A lysine on a helix, with an aspartate and a glutamate close by in the sequence, marks this site on the EIIA type-1 domain of the Bacillus subtilis PTS system beta-glucoside-specific EIIBCA component. Variants of an antibody Fv were ranked against this target, each compared with the baseline, the best design up to that step. All structures were modeled, and their effects on binding are estimates that no experiment has tested.

Target sequence: DGVFSAGVMGKGFAIEPEEGEVVSPVRGSVTTIFKTKHAIGITSDQGAEILIHIGLDTVKLEGQWFTAHIKEGDKVAPGDPLVSFDLEQIKAAGYDVITPVIVTN

Starting Fv: VH: EVQLVQSGAEVKKPGSSVKVSCKASGYTSTRYFTSWVRQAPGQGLEWMGEINTESGNTYYAQKFQGRVTITADESTSTAYMELSSLRSEDTAVYYCARQQLGRDMRYYWGQGTLVTVSS VL: NFMLTQPHSVSESPGKTVTISCTRSSGNIFLSSVQWYQQRPGSAPTTVIYRGDKRPSGVPDRFSGSIDSSSNSASLTISGLKTEDEADYYCQSLGDFEFYTVFGGGTKLTVL

Predicted starting complex, target first:
Amino acid sequence: DGVFSAGVMGKGFAIEPEEGEVVSPVRGSVTTIFKTKHAIGITSDQGAEILIHIGLDTVKLEGQWFTAHIKEGDKVAPGDPLVSFDLEQIKAAGYDVITPVIVTN
Amino acid sequence: EVQLVQSGAEVKKPGSSVKVSCKASGYTSTRYFTSWVRQAPGQGLEWMGEINTESGNTYYAQKFQGRVTITADESTSTAYMELSSLRSEDTAVYYCARQQLGRDMRYYWGQGTLVTVSS
Amino acid sequence: NFMLTQPHSVSESPGKTVTISCTRSSGNIFLSSVQWYQQRPGSAPTTVIYRGDKRPSGVPDRFSGSIDSSSNSASLTISGLKTEDEADYYCQSLGDFEFYTVFGGGTKLTVL
Repeated sequence: DGVFSAGVMGKGFAIEPEEGEVVSPVRGSVTTIFKTKHAIGITSDQGAEILIHIGLDTVKLEGQWFTAHIKEGDKVAPGDPLVSFDLEQIKAAGYDVITPVIVTN
Repeated sequence: EVQLVQSGAEVKKPGSSVKVSCKASGYTSTRYFTSWVRQAPGQGLEWMGEINTESGNTYYAQKFQGRVTITADESTSTAYMELSSLRSEDTAVYYCARQQLGRDMRYYWGQGTLVTVSS
Repeated sequence: NFMLTQPHSVSESPGKTVTISCTRSSGNIFLSSVQWYQQRPGSAPTTVIYRGDKRPSGVPDRFSGSIDSSSNSASLTISGLKTEDEADYYCQSLGDFEFYTVFGGGTKLTVL
């Protein structure tokens, strides 16, 4: 269960990825895949709204080095691939790749 | 060590357009945005928009959408901002700024260009 | 879209400490870097803090930055205030999901 408590900013966790792939932490549906694919919104089957944000300031990459494997409306289960990204190129470009996973409701 | 030098002050009539230039020197970076920020007299900083000089993609604040055009000429290391349909409330100092992406994210500012719109 | 709200003005005596807040109205302040700029009259802004808590070389260590996720805010703290610190201060953040940058409304710091 990837559901986190309501203190959105301080109630979640962050991952330092070792691989360039983000998978679903929960069973639910994709509510948002952002144009640049650096962030994904999922609503779990229990109604938790989850935001996964790959790196900090990575919207400025304009989608470079991100590949989505899902689209809005897709059903997902824990472990299903969501987005692949080129971890080494993003780090070499100077971006922090820490990936917050936040419950937004 | 990057220096941004902007074109000189302008006086414009309402309804006209202004085009401000911003030339970079002492620079070799390949990944940056050039951003435009204005400041009306006695007021705060207002972001207008930016261009990714590598991709050519532009982004504009909603308030200026349709009136502002930002371009860049890599051969001269110069960015431009054109604001059309000028009105008196567009009187401001217009700054260009370079944002070095990734580890820095801060703006490096030009000296500013005063644009006065008066009838 | 979101706003960054700063107090309009703050004042404090030389040698004391002041903290200027920058509260983000929606979204999550820690998902994007926050910069702080100092602007003296007639001059372009200059950076005093970038990426939340980093100081450019040449900026005194009495300037510090912090992020408080529980209040969705950033803070600029200036200790050992000097009269030369009297200036306008602006925070800046970018949108997590949209291609735009937001400046706070600015804070006039008076050193009395």

Numbering runs sequentially along each chain rather than following an antibody scheme. Antibody residues are labeled heavy or light, and all others belong to the target.

At the start, that lysine, Lys60, formed a salt bridge with heavy Glu50 and a hydrogen bond with heavy Gln99, while heavy Phe33, heavy Leu101 and light Leu94 lay against it. CDR-H2 held Glu62 through hydrogen bonds, and light Ser33 did the same for Asp57. Light Phe30, light Leu31 and light Phe97 covered a largely nonpolar surface.

## Step 1: light 29

Light Ile29Met, in CDR-L1, left computed binding about the same, and the baseline stood. Neither side chain made a lasting contact with the target, which probably explains why one nonpolar residue could replace the other. Next door, light Phe30 traded Met9 for Val3 and Ala6.

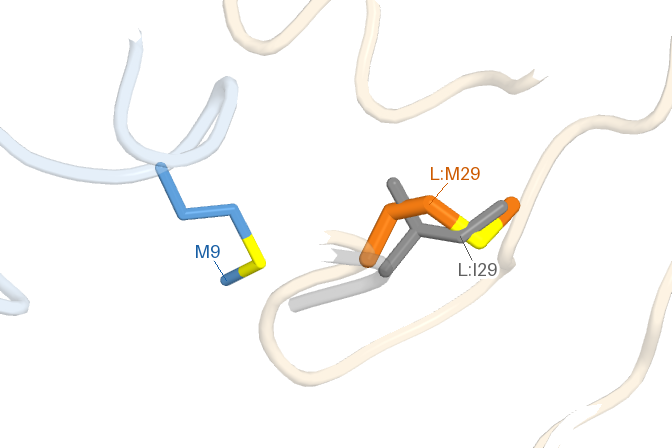
Light Ile29Met is shown near target Met9, with the old side chain gray, the new one orange and the target residue blue. Only one of the repeated predictions is pictured each time, with dashes for its possible hydrogen bonds; the text follows the consensus of the predictions, so the two can differ.

## Step 2: heavy 102

With heavy Gly102Met, in CDR-H3, predicted affinity was lower, and the change was dropped. The glycine had grazed Ala93, Gly94 and Tyr95, and the much larger methionine only brushed Ala93 and Gly94. Its neighbors changed partners: heavy Leu101 left Lys60 for Tyr95, and heavy Met105 left Asp57 for Gly94 and Tyr95. Glycine permits backbone shapes that other residues resist, and this loop may need that freedom.

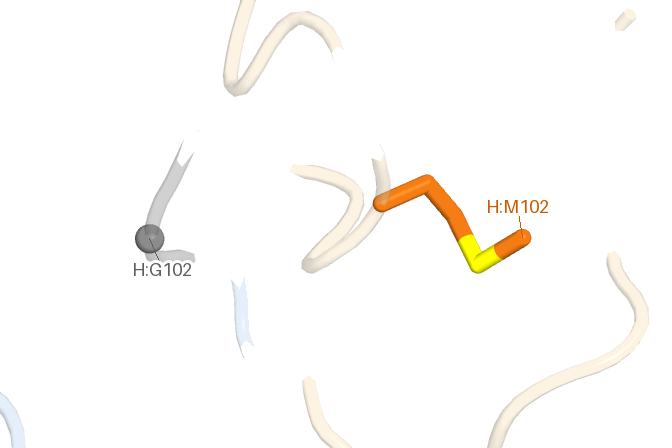
Heavy Gly102Met is shown with the old binder laid onto the new pose.

## Step 3: light 30 and 33

Light Phe30Gly + light Ser33Thr, both in CDR-L1, ranked about level with the baseline and was not kept. Removing the ring gave up its packing against Met9, Pro100 and Ile102. Threonine preserved the serine's hydrogen bonds to Asp57 and, with its extra methyl group, also nestled against Leu56 and Asp57. A loss and a gain may have canceled, though neither change was tested alone.

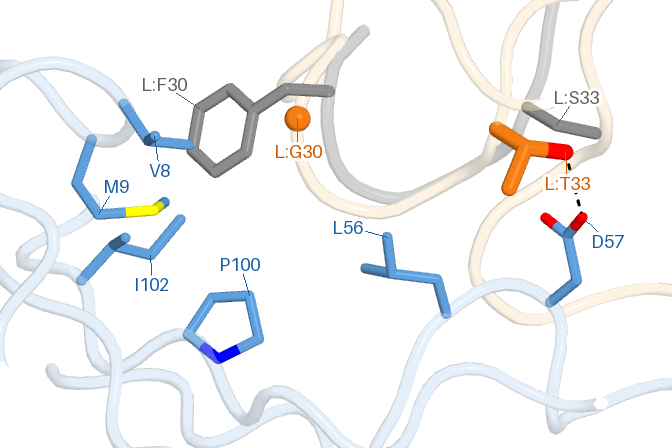
Light Phe30Gly + light Ser33Thr is shown with target Met9, Leu56, Asp57, Pro100 and Ile102.

## Step 4: heavy 105 and light 30

Heavy Met105Arg + light Phe30Val made little difference to predicted affinity, so the baseline remained. In CDR-H3, the methionine had simply rested on Asp57, whereas arginine formed a salt bridge with it, reached Tyr95 and hydrogen-bonded to the Gly94 backbone. The valine kept Met9 but fell short of Pro100 and Ile102. The new polar bonds may have been offset by that lost packing, or by the cost of pulling charged groups out of water.

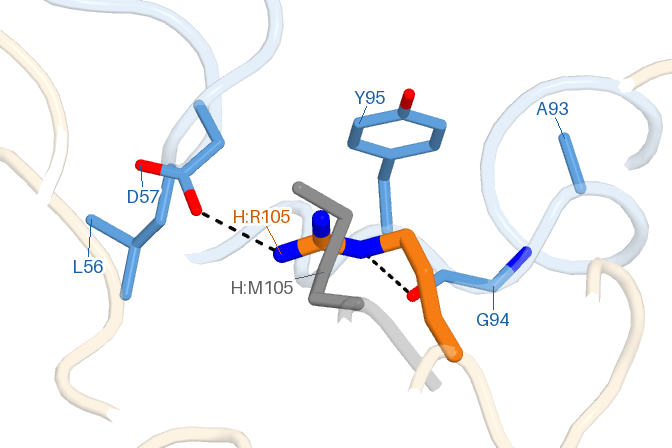
Heavy Met105Arg is shown with target Asp57, Gly94 and Tyr95, the old binder laid onto the new pose.

## Step 5: heavy 33 and light 99

Heavy Phe33His + light Phe99Pro left computed binding essentially unchanged and was set aside. In CDR-H1, histidine replaced packing against Lys60 with a hydrogen bond to it. In CDR-L3, the phenylalanine had spanned Thr36, Val59 and Glu62, while the compact proline met Val59 and Lys60. Nearby, light Glu98 gained a salt bridge with Lys35, and light Phe97 slipped off Ala39 and Leu51. Neither replaced phenyl ring appeared indispensable.

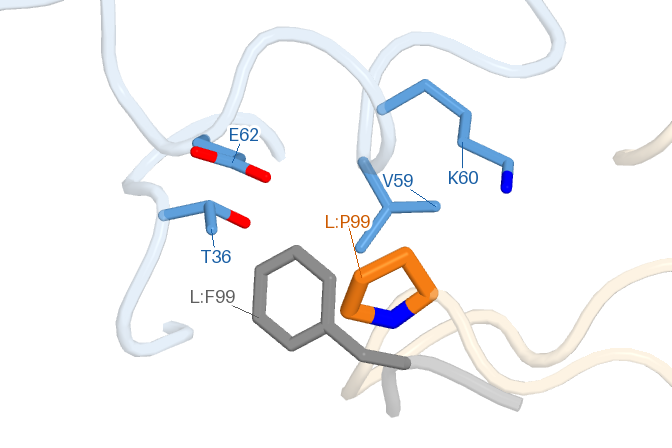
Light Phe99Pro is shown with target Thr36, Val59, Lys60 and Glu62.

## Step 6: light 97

Light Phe97Tyr ranked about the same, and phenylalanine stayed. This CDR-L3 ring had sat among Phe34, Ala39, Leu51 and His53, and tyrosine retained only Phe34 and Leu51. Its hydroxyl found no hydrogen-bond partner on the target, so this mostly nonpolar patch seemed to accept either ring without rewarding the added polarity.

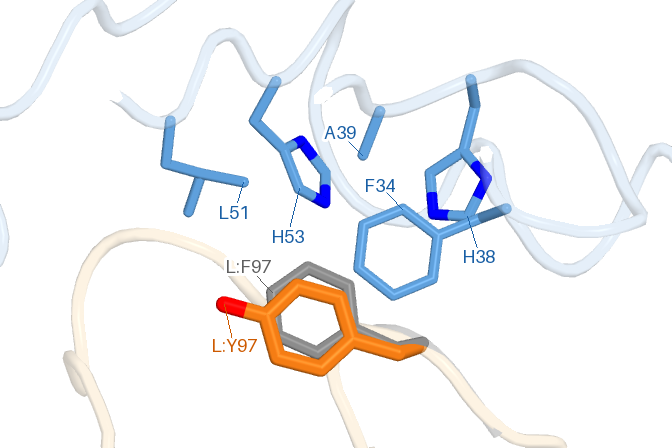
Light Phe97Tyr is shown with target Phe34, Ala39, Leu51 and His53.

## Step 7: heavy 55 and 105, light 30

For heavy Ser55Pro + heavy Met105Lys + light Phe30Thr, computed binding went down, and the baseline was retained. Proline, which cannot donate a hydrogen bond, lost the one the CDR-H2 serine had made to Glu62. The lysine lay against Gly94 rather than pairing with Asp57, the methionine's former partner. The threonine only skimmed Leu56 and Pro100, in place of the ring's broad contact. Any of these losses could have contributed.

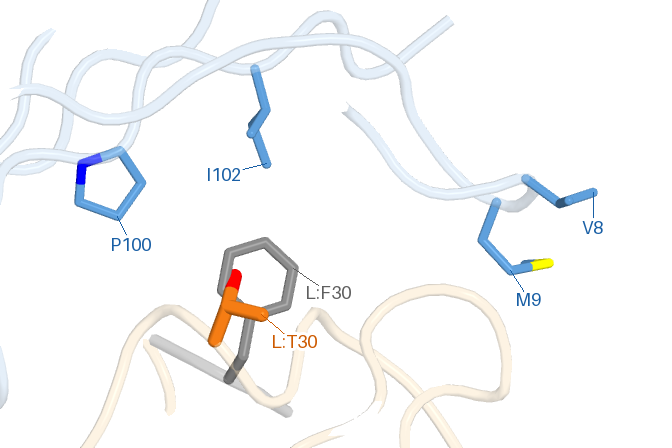
Light Phe30Thr is shown with target Val8, Met9, Pro100 and Ile102.

## Step 8: light 99

Light Phe99Asn gave higher predicted affinity and became the baseline. Where the ring had leaned on Thr36, Val59 and Glu62, asparagine packed against Val59 and Lys60 and hydrogen-bonded to the Val59 backbone. Because it came alone, this change can take the credit. A polar side chain plausibly suits the exposed backbone and charges here better than a phenyl ring, and the gain came even though light Phe30 lost Ile102 and light Leu94 lost Asp57.

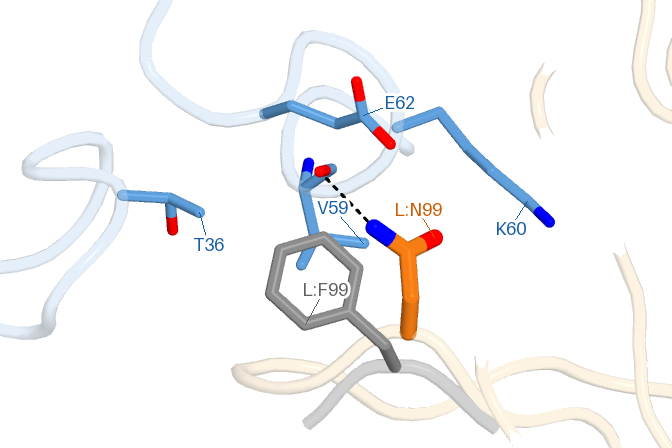
Light Phe99Asn is shown with target Thr36, Val59, Lys60 and Glu62.

## Step 9: light 32, 99 and 101

Light Ser32His + light Asn99Arg + light Thr101Trp ranked on a par with the new baseline and was not adopted. Arginine exchanged the Val59 hydrogen bond for a salt bridge with Glu62. The histidine, like the serine before it, stayed at the fringe near Asp57, and the tryptophan lost the threonine's faint touch on Lys60. The pose shifted, bringing heavy Leu101 onto Ala93 and Tyr95, and the salt bridge from heavy Glu50 to Lys60 broke. The gains and losses apparently balanced.

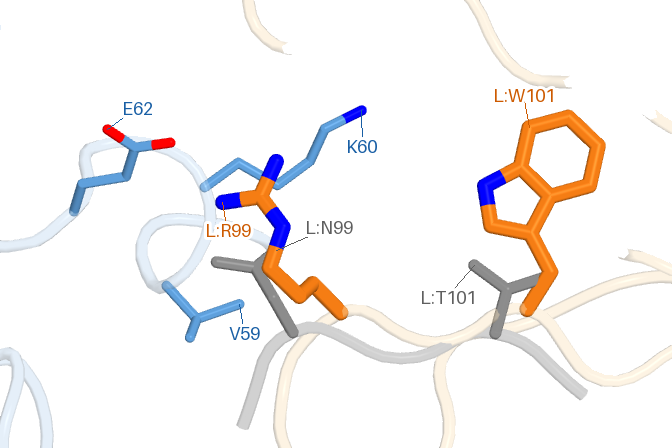
Light Asn99Arg + light Thr101Trp is shown with target Val59, Lys60 and Glu62.

## Step 10: heavy 31 and 103, light 97

Heavy Arg31Phe + heavy Arg103Tyr + light Phe97Val ranked lower and was discarded. Heavy 31, in CDR-H1, lost only a glancing contact with Ala93, and heavy 103, in CDR-H3, stayed on Gly94 and added a backbone hydrogen bond. The valine held Phe34 but no longer reached Ala39 or Leu51. Underfilling that patch is a plausible cause, although it was not isolated, and the hydrogen bonds from heavy Gln99 to Lys60 and from light Asn99 to Val59 also disappeared.

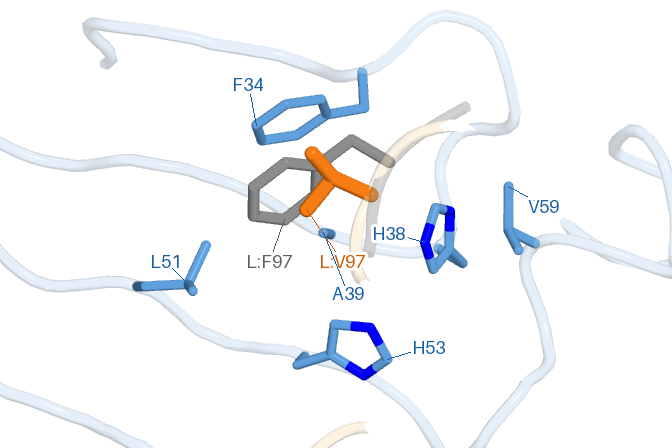
Light Phe97Val is shown with target Phe34, Ala39, Leu51 and His53.

## Step 11: heavy 103 and light 33

With heavy Arg103Glu + light Ser33Thr, computed binding went up slightly, and both changes were carried forward. Threonine again added packing against Leu56 and Asp57 while keeping the hydrogen bonds. The glutamate gave up the arginine's contact with Gly94, but heavy Met105 moved there from Asp57, and the backbones of heavy Gly102 and target Ala93 became hydrogen-bonded. Either change could account for the small gain. Light Asn99 lost its bond to Val59, which suggests that this bond was not essential.

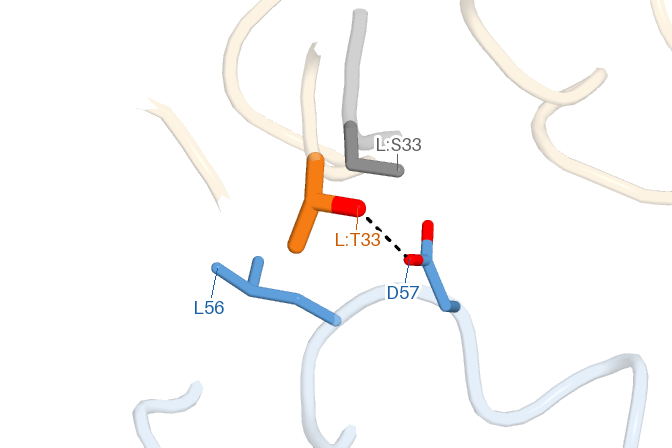
Light Ser33Thr is shown with target Leu56 and Asp57.

## Step 12: heavy 33 and 102

Heavy Phe33Glu + heavy Gly102Ser probably lowered predicted affinity, so the baseline held. Glutamate lay along Lys60 as the ring had and added a salt bridge, but the hydrogen bonds from heavy Gln99 to Lys60 and from heavy Asn52 to Glu62 were lost. The serine also lacked the glycine's backbone bond to Ala93. Another acid may offer little to a lysine already paired with heavy Glu50, or the loop may have missed its glycine, as suggested in step 2.

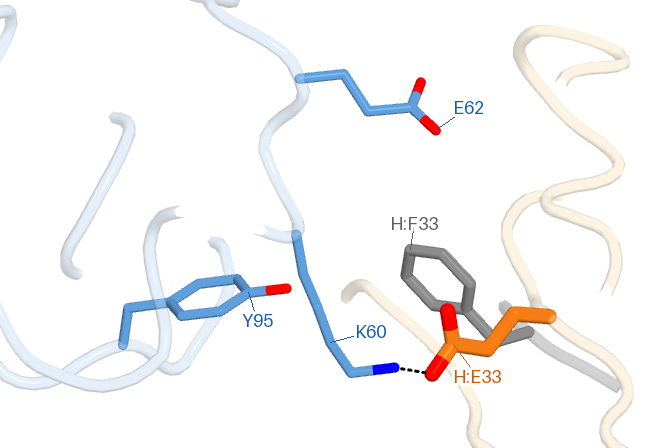
Heavy Phe33Glu is shown with target Lys60, Glu62 and Tyr95.

## Step 13: heavy 55 and light 94

After heavy Ser55Asn + light Leu94Arg, computed binding went down, and neither change was kept. Asparagine preserved the serine's hydrogen bond to Glu62. In CDR-L3, the leucine had fitted against Asp57, Val59 and Lys60, whereas arginine touched only Lys60 and put a positive charge beside it. The salt bridge from heavy Glu50 to that lysine vanished too. Repulsion is the likeliest explanation, though the arginine was not tried alone.

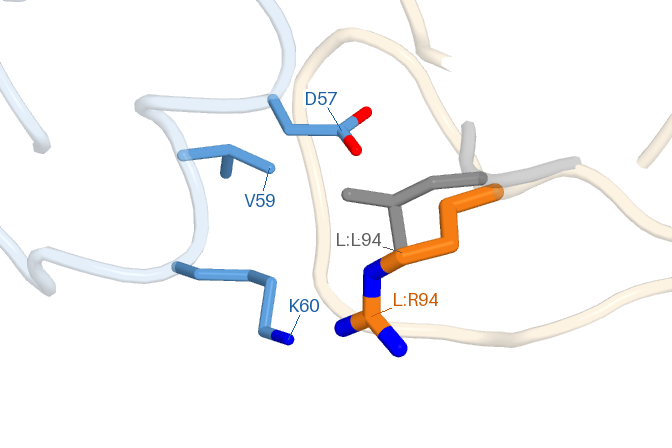
Light Leu94Arg is shown with target Asp57, Val59 and Lys60.

## Step 14: heavy 33 and 105, light 94

Heavy Phe33His + heavy Met105Leu + light Leu94His ranked higher and became the baseline. The direct contacts hardly moved: heavy His33 stayed against Lys60, heavy Leu105 against Gly94 and Tyr95, and light His94 against Asp57 and Lys60, though no longer Val59. Elsewhere, light Asn28 reached Ile102 and light Arg51 hydrogen-bonded to the Gly94 backbone. Histidine, polar yet mostly uncharged, may make a suitable neighbor for a lysine, but the contacts do not clearly explain the gain or single out one change.

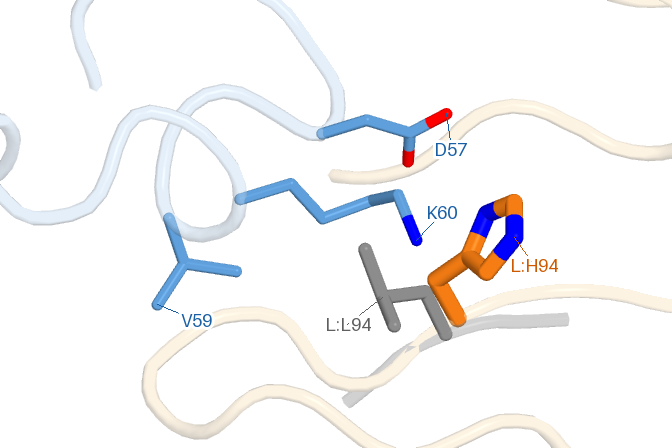
Light Leu94His is shown with target Asp57, Val59 and Lys60.

## The resulting design

The best design came from step 14 and ranked far higher than the start. It carried heavy Phe33His + heavy Arg103Glu + heavy Met105Leu + light Ser33Thr + light Leu94His + light Phe99Asn, and its interface was predicted with confidence.

Final Fv: VH: EVQLVQSGAEVKKPGSSVKVSCKASGYTSTRYHTSWVRQAPGQGLEWMGEINTESGNTYYAQKFQGRVTITADESTSTAYMELSSLRSEDTAVYYCARQQLGEDLRYYWGQGTLVTVSS VL: NFMLTQPHSVSESPGKTVTISCTRSSGNIFLSTVQWYQQRPGSAPTTVIYRGDKRPSGVPDRFSGSIDSSSNSASLTISGLKTEDEADYYCQSHGDFENYTVFGGGTKLTVL

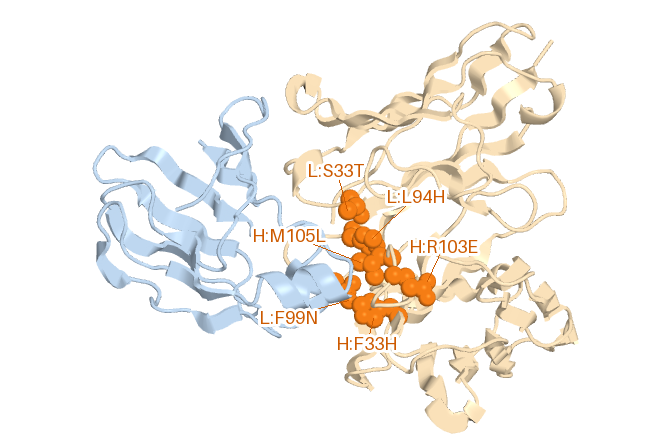
The whole final complex is shown with the target pale blue, the binder pale orange and the side chains that differ from the start as orange spheres.

## What this target wants

Around target Lys60, the predictions favored an acidic partner at heavy 50 and uncharged side chains at heavy 33 and light 94, both histidine in the best design. Glu62 was served by hydrogen-bond donors at heavy 52, 55, 57 and 59, and Asp57 by a small hydroxyl residue at light 33, where threonine also reached Leu56. At light 99, asparagine was preferred to phenylalanine, the only gain traced to a single change.

On the nonpolar surface, the favored designs kept an aromatic ring at light 97 against Phe34 and Leu51, and a leucine, never varied, at light 31 against His53, Pro100 and Ile102. Along Ala93 to Tyr95, the best design used glycine at heavy 102 and leucine at heavy 105.

The predictions argued most directly against methionine in place of heavy Gly102. With less certainty, since each came with other changes, they also disfavored a positive charge at light 94, a small side chain at light 97 and proline at heavy 55. Extra salt bridges were no shortcut, as the variants that placed one at heavy 33, heavy 105 or light 99 ranked no higher than their baselines.